A lone histidine stands out from this site on a dynein light chain from Schistosomatidae, offering a ring that can both stack and form hydrogen bonds. The helical surface around it is the target for a nanobody, our binder.

Target sequence: MKHYDIVVEANELPTERKTTALTLCVHALDYYHTEKDVAMFMKKNFDKLYGPVWQCIVGHEFGMSITHDEKCFIYIHCGEVSLLLYRCT

Starting nanobody: EVQLVESGGGLVQPGRSLTLSCAASGFTVSTASMGWYRQAPGKQRELVAAIVLSLTLYADSVKGRFTISRDNAKNSIYLQMNSLRPEDTALYYCARPFIDSSNYLRLVWGQGTQVTVSS

Computed backbone of the complex, before any changes:
Amino acid sequence: MKHYDIVVEANELPTERKTTALTLCVHALDYYHTEKDVAMFMKKNFDKLYGPVWQCIVGHEFGMSITHDEKCFIYIHCGEVSLLLYRCT
Amino acid sequence: EVQLVESGGGLVQPGRSLTLSCAASGFTVSTASMGWYRQAPGKQRELVAAIVLSLTLYADSVKGRFTISRDNAKNSIYLQMNSLRPEDTALYYCARPFIDSSNYLRLVWGQGTQVTVSS
């Protein structure tokens, strides 16, 4: 079973969406073996739950500079990976 | 206090079906994410199925055979297991993730219910 300790580095999601993002992230890391598949899972499910156009980046270490919609951003560390999830329409 | 109580395990022959139940107390199942995990002897605990809001998720090994569901009136989740195989033999756990006050994801586990599939 993979490590479940998650550290929220930055968050603008409302509490319900934050809980959803963290819960889906843990399930994605349990199911999928590549960062690409984890990112695809996160984007597809957030699009389904909250409407398009979410974006997700999963990696070990990366810089970022993004524009995002109000309250549509979260950046977390989960085990050895970092996950960025945001929406910009 | 959050508690999870699994039931419905037993000894069955291959190809038969079982339904596992997980009764929850101390929180409302309708607004929670929950899952079923299993642990075979000598193996690590693995995710079998999860229900997250309107989404259902399954391990590839059980897809098409197992179905997770929620009954809000009974504050319970279920795992319908069809076409059981000897490889499904394991201790099955219900679990609920939550975010603690320090923003860490934690799991609450039930005690488990044994499923044994053999002729």

Each mutant is built on the working design, the best so far, and compared with it. Every structure, gain, loss and tie here is computed rather than measured. Swaps are always in the binder, whose binding loops are CDR1, CDR2 and CDR3, and numbering runs sequentially along each chain instead of following an antibody scheme.

## L55M and Y58M

Both swaps put methionine into CDR2. The starting design has no reliable docked model, so what L55 and Y58 touch is unknown. Predicted affinity decreases. The mutant cannot be placed reliably either, leaving no contacts to explain the loss.

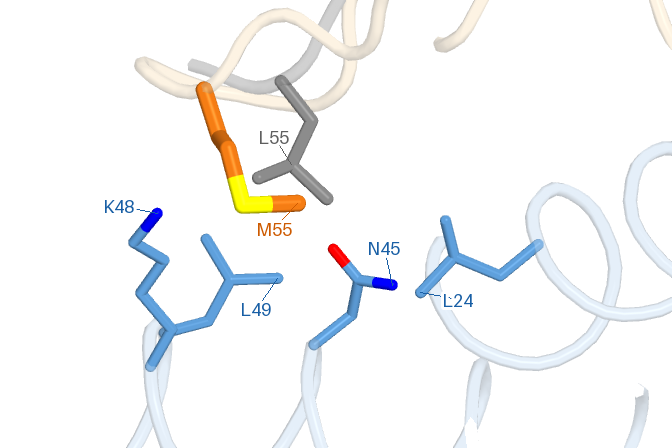
L55M near target L24, N45, K48 and L49, with the old side chain gray, the new one orange and target residues blue. Only one of the repeated predictions is pictured each time, with dashes for its possible hydrogen bonds; the text follows the consensus of the predictions, so the two can differ.

## Y58V and R106T

Small branched side chains replace a CDR2 tyrosine and a CDR3 arginine, both with unknown partners. The pair is predicted to be harmful. The binding position remains too uncertain to say why.

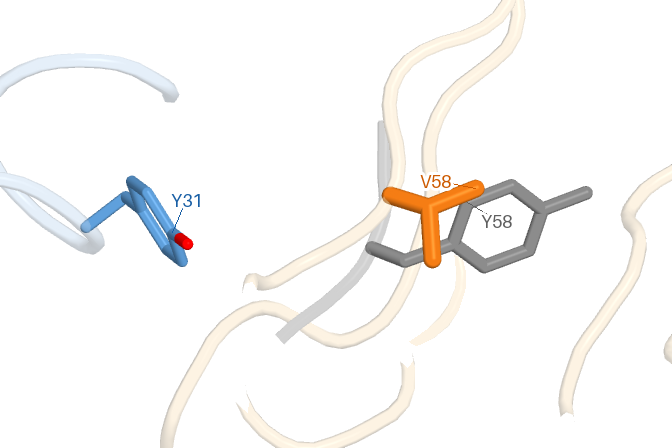
Y58V beside target Y31.

## I99V and L107Y

In CDR3, still without known contacts, an isoleucine loses a carbon and a leucine becomes aromatic. Predicted affinity increases greatly, and this becomes the working design. The binder now docks convincingly, with V99 against target K18, T19 and L22, and Y107 against target M1. Valine may fit the helix better, though either swap could be responsible.

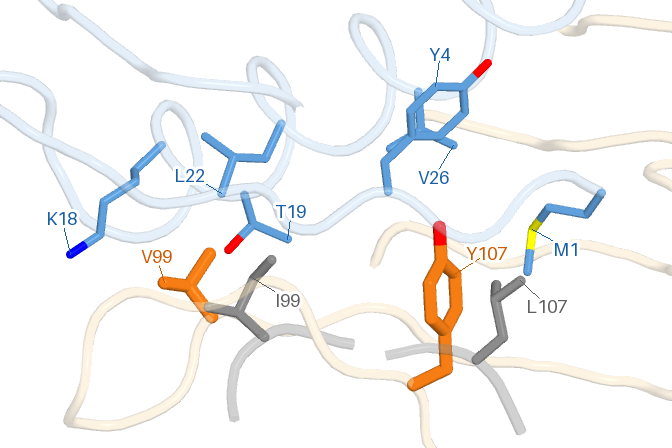
I99V and L107Y with target M1, K18, T19 and L22.

## V99W and Y104I

V99 rests on that helical patch, while Y104, also in CDR3, lies against target V7. Swapping them is predicted to be very harmful. W99 reaches target I6 and L22 but leaves K18 and T19, and I104 finds no lasting partner. Binder N103 also loses target V8, suggesting that the bulky tryptophan displaces the loop.

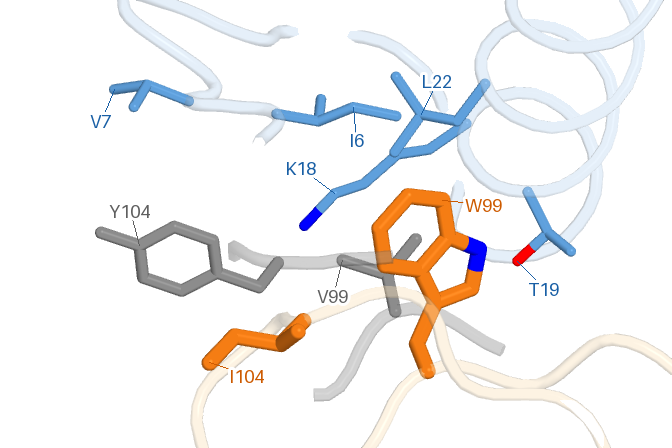
V99W and Y104I with target I6, V7, K18, T19 and L22.

## L55N and L105Y

L55 in CDR2 touches target L24, N45 and L49, and L105 in CDR3 touches target I6 and L22. With both replaced, predicted affinity decreases sharply. The model no longer settles on a binding position, perhaps because it depends on hydrophobic packing by one or both leucines.

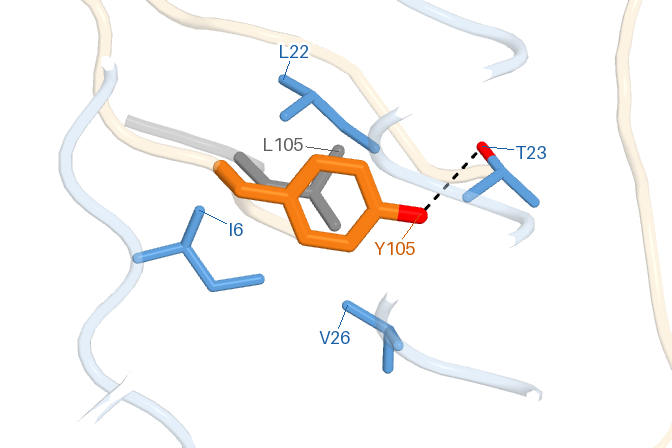
L105Y among target I6, L22, T23 and V26.

## L57Y and N103K

L57 in CDR2 leans on the site's histidine, target H27, and on F41. Binder N103 touches target V8 and hydrogen-bonds to K18. The swaps are predicted to be harmless but no real help, so neither is kept. Y57 adds target L24 and a hydrogen bond to N45, while K103 pairs backbones with target V8 but loses K18. The gains and losses may cancel.

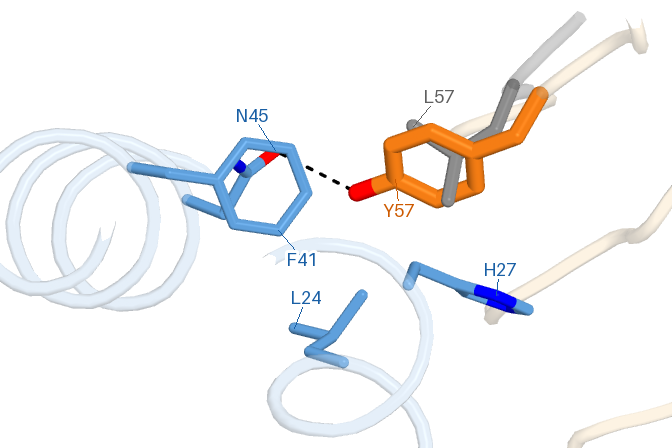
L57Y with target L24, H27, F41 and N45.

## N103D and Y104R

An acid replaces the amide bonded to target K18, and arginine replaces the tyrosine on target V7. This is predicted to be helpful, and both swaps carry forward. D103 stays against target V8 and forms a salt bridge with K18, while R104 has no stable partner. Charge pairing is the likely benefit, although it is not tested alone.

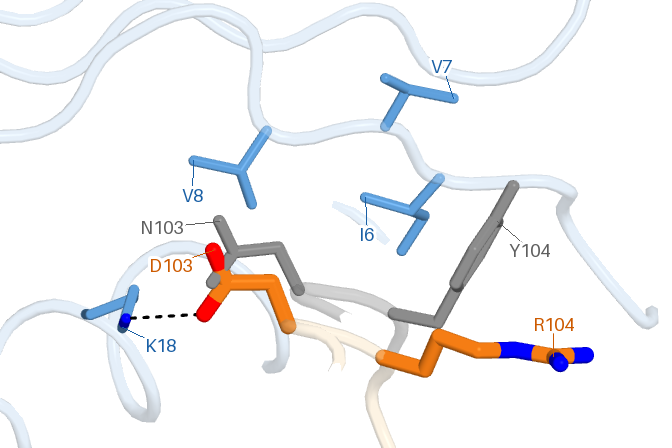
N103D and Y104R with target I6, V7, V8 and K18.

## D103E and Y107E

Glutamate replaces both D103, which meets target V8 and K18, and Y107, which covers target M1. Predicted affinity decreases. E103 keeps the salt bridge but loses V8, and although E107 still touches M1, binder W109 no longer does. The longer acid may fit less snugly, and a charge is probably poorer company for methionine than a ring.

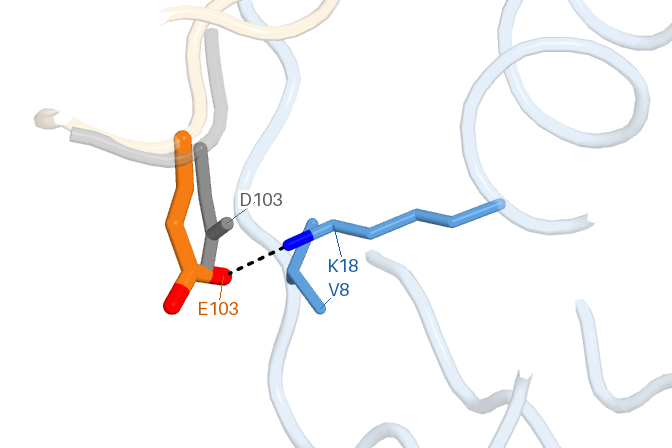
D103E beside target V8 and K18.

## L55I and V99Q

L55 sits on target L24, N45 and L49, and V99 on target K18 and T19. A large decrease in predicted affinity follows these swaps. I55 loses L24, while Q99 touches K18 and L22 and hydrogen-bonds to T19. That bond may not repay the cost of taking an amide out of water.

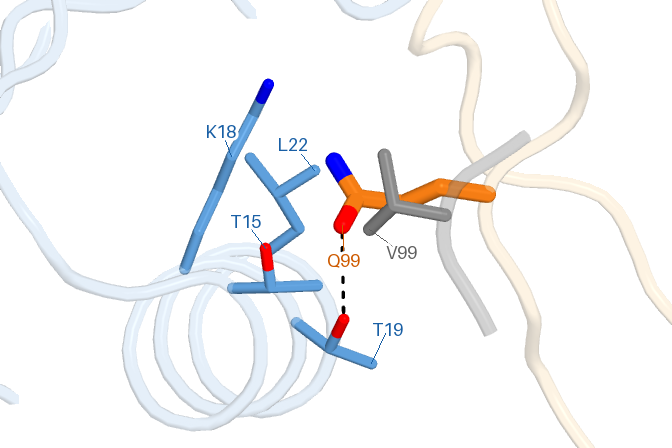
V99Q with target T15, K18, T19 and L22.

## F98S and Y107S

Serine replaces two CDR3 rings: F98, which only grazes target T19, and Y107, which lies on target M1. The change is predicted to be strongly harmful. S98 remains peripheral, and S107 loses hold of the target. Uncovering M1 probably hurts, and F98 may also help shape the loop.

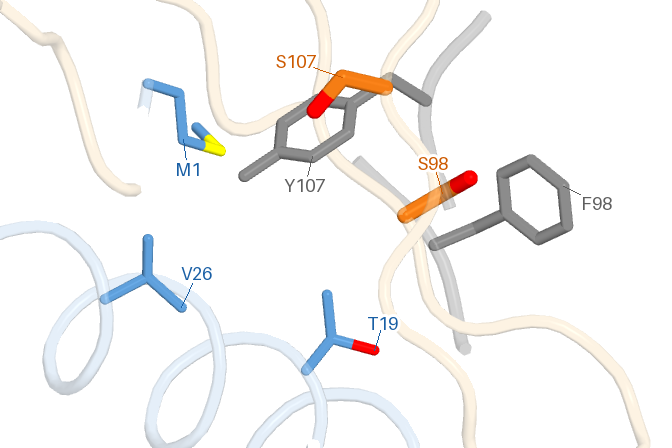
Y107S and F98S with target M1, T19 and V26.

## P97H and D103W

P97 in CDR3 brushes target T19 and T23, while D103 holds target V8 and K18. Predicted affinity decreases steeply with these swaps. The binder shifts, H97 hydrogen-bonds to target H27, and W103 lies on target K18 and L22 with no salt bridge. Added bulk and lost charge are both plausible causes.

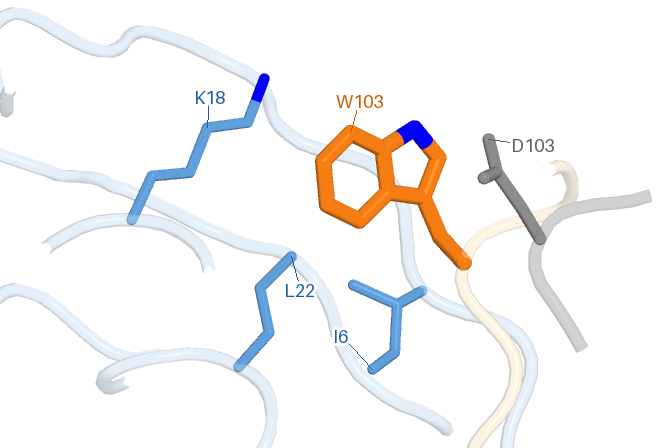
D103W near target I6, K18 and L22, with the old binder overlaid on the new pose.

## S33N and L55N

S33 in CDR1 just reaches target T20, and L55 meets target L24, N45 and L49. With asparagine at both, predicted affinity is essentially unchanged, and the working design stays. N33 hydrogen-bonds to target T20 and the E16 backbone, and N55 to the target L49 backbone. These bonds may offset lost hydrophobic packing. L55N is thus tolerable here, casting suspicion on its earlier partner, L105Y.

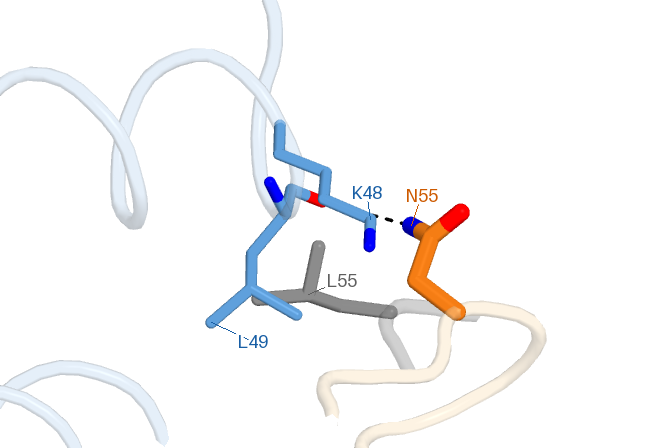
L55N near target K48 and L49, with the old binder overlaid on the new pose.

## P97R and D103N

Arginine replaces the proline skimming target T19 and T23, and the aspartate paired with target K18 reverts to asparagine. Together they are predicted to be very harmful. R97 hardly engages T23, N103 trades the salt bridge for a hydrogen bond, and binder L105 loses target L22. The loop may miss both the charge and proline's rigidity.

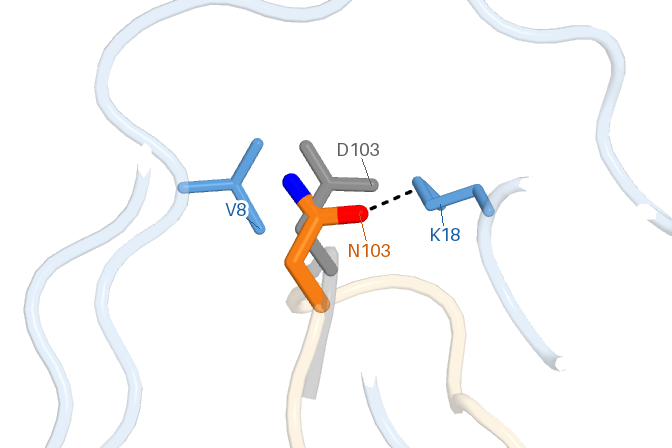
D103N beside target V8 and K18.

## S33D and L53A

S33 lies at the edge of target T20, and L53 in CDR2 rests on target L49 and Y50. Predicted affinity increases, making this the working design. D33 hydrogen-bonds to T20, and A53 keeps only L49. Binder V52 and L55 gain target L24 and K48 respectively, so the smaller side chain may let CDR2 settle, though the new bond could matter as much.

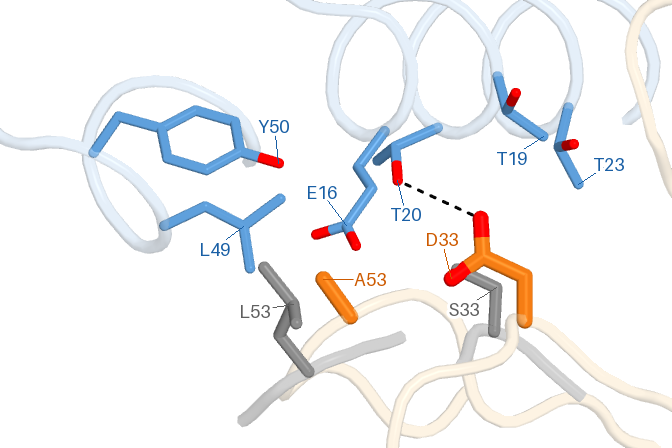
L53A and S33D with target T20, T23, L49 and Y50.

## S54V and V99S

S54 in CDR2 has only glancing contact with target L49, whereas V99 presses on target K18 and T19. Exchanging their side chains greatly decreases predicted affinity. V54 stays marginal, and S99 hydrogen-bonds to T19 but loses K18. As with glutamine, a polar group seems a poor substitute at 99, although CDR2 also loses some packing.

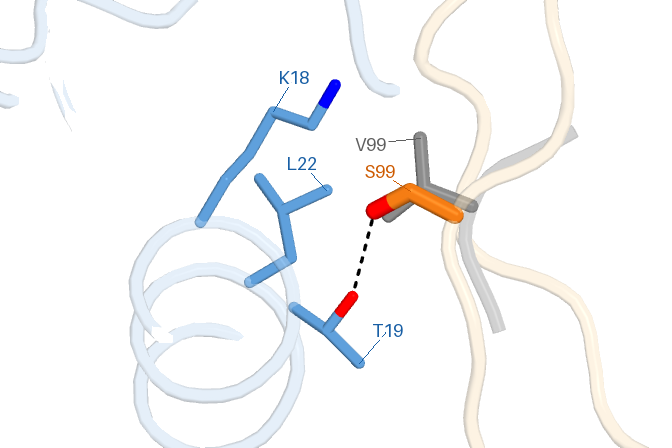
V99S with target K18, T19 and L22.

## L57Y and P97T

L57 now touches target H27, and P97 lightly meets target T19 and T23. These swaps are predicted to be harmful. Y57 spreads over target L24, H27 and F41 and hydrogen-bonds to H27, while T97 stays peripheral and binder D33 loses its bond to target T20. Since L57Y appeared in a harmless pair, losing proline is the likelier cause.

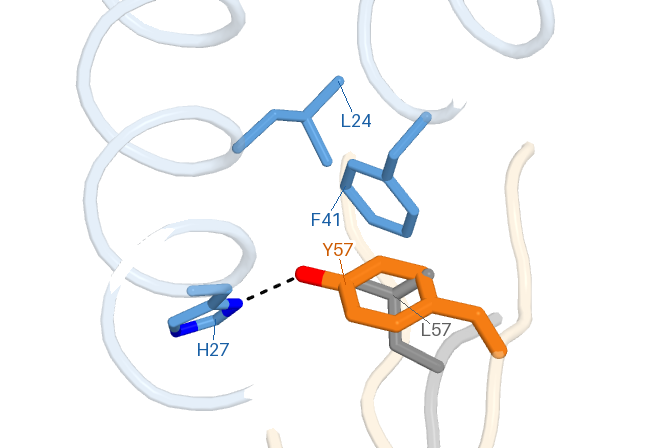
L57Y with target L24, H27 and F41.

## D33I and V52Q

D33 hydrogen-bonds to target T20, and V52 in CDR2 lies against target T20 and L24. The mutant is predicted to be helpful and becomes the working design. I33 rests on target T20 and T23, while Q52 takes over the T20 bond and reaches target L49. Binder R96 also gains a salt bridge with target E16. The two positions seem to trade polar and hydrophobic roles to good effect.

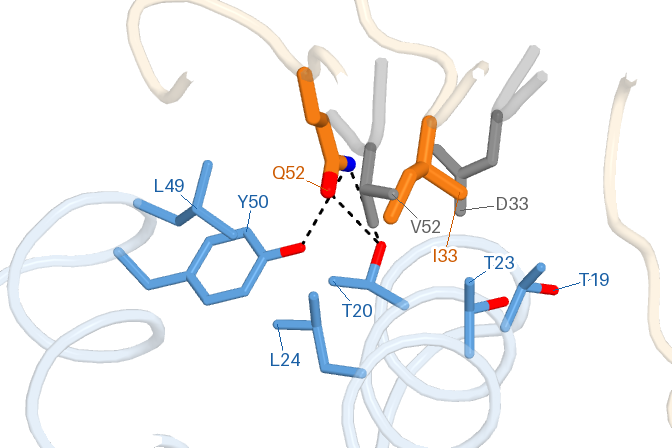
V52Q and D33I with target T20, T23, L24 and L49.

## I33V and R104Y

I33, on target T20 and T23, is shortened, and R104, which has no regular partner, returns to tyrosine. Predicted affinity decreases sharply. V33 only skims target E16 and T20, and Y104 makes no lasting contact. Lost packing is the visible explanation, but arginine may contribute in ways the contacts do not show.

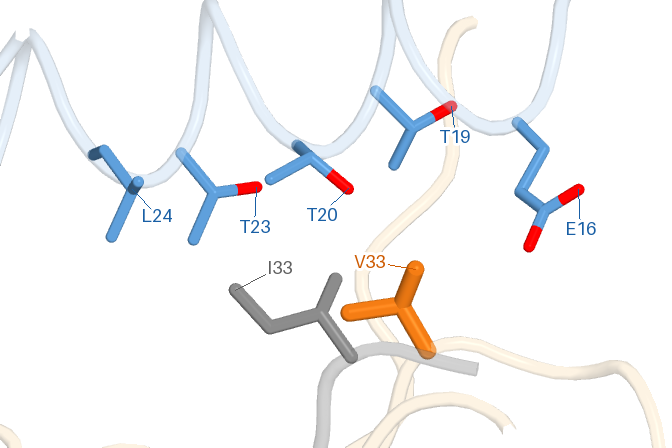
I33V with target E16, T20 and T23.

## P97S and F98Y

P97 now sits against target T23, while F98 grazes target T19. Swapping both is predicted to be highly harmful. S97 hydrogen-bonds to T23 and Y98 remains marginal, but binder R96, V99 and D103 lose target E16, K18 and V8 respectively. Such scattered losses fit the idea that proline holds CDR3 in shape.

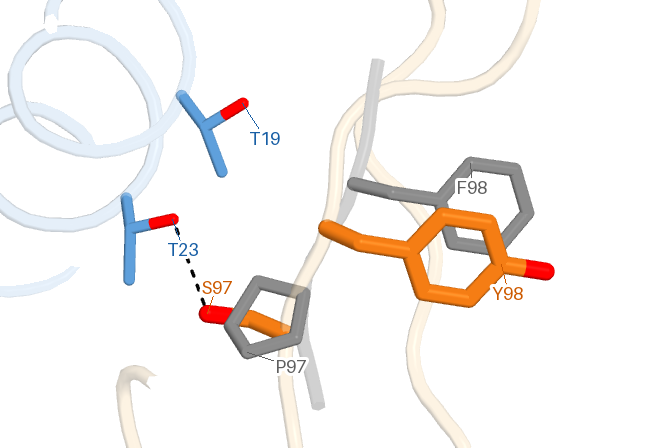
P97S and F98Y beside target T19 and T23.

## What this target wants

The best design overall is the mutant that adds D33I and V52Q. It differs from the start by S33I, V52Q, L53A, I99V, N103D, Y104R and L107Y, and its predicted affinity is far higher.

Final nanobody: EVQLVESGGGLVQPGRSLTLSCAASGFTVSTAIMGWYRQAPGKQRELVAAIQASLTLYADSVKGRFTISRDNAKNSIYLQMNSLRPEDTALYYCARPFVDSSDRLRYVWGQGTQVTVSS

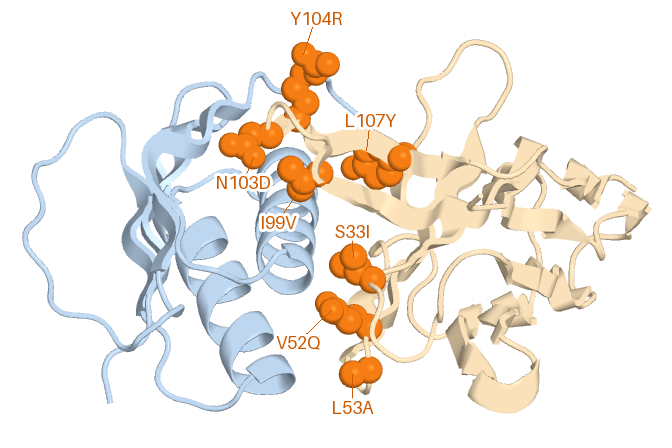
The final complex, with the target pale blue, the binder pale orange and side chains that differ from the start as orange spheres.

The predictions favor a CDR3 that fits closely along the target's helix and neighboring strand. That means a compact valine at 99 against target K18 and T19, a short acid at 103 that meets both target K18 and V8, and leucine at 105 among target I6, L22 and V26. Proline at 97 appears to brace the loop, with R96 beside it pairing with target E16. Target M1 is best served by an aromatic ring at 107, supported by the binder's framework W109 and the backbone of R45.

Around target T20, the favored arrangement is isoleucine at binder position 33 for packing and glutamine at 52 for hydrogen bonding, with a small residue at 53. Binder L55 covers target N45, K48 and L49, and L57 covers target F41. The framework completes the interface, placing Y37 and L47 on target H27, and D60 on target Y31.

Because the swaps come in pairs, each single-position preference is an inference. Still, the predictions argue against bulky or polar residues at 99, replacing P97, shortening I33, and giving up the aspartate at 103 or the ring at 107. They also discourage adding a hydrogen bond at the expense of the packing around it.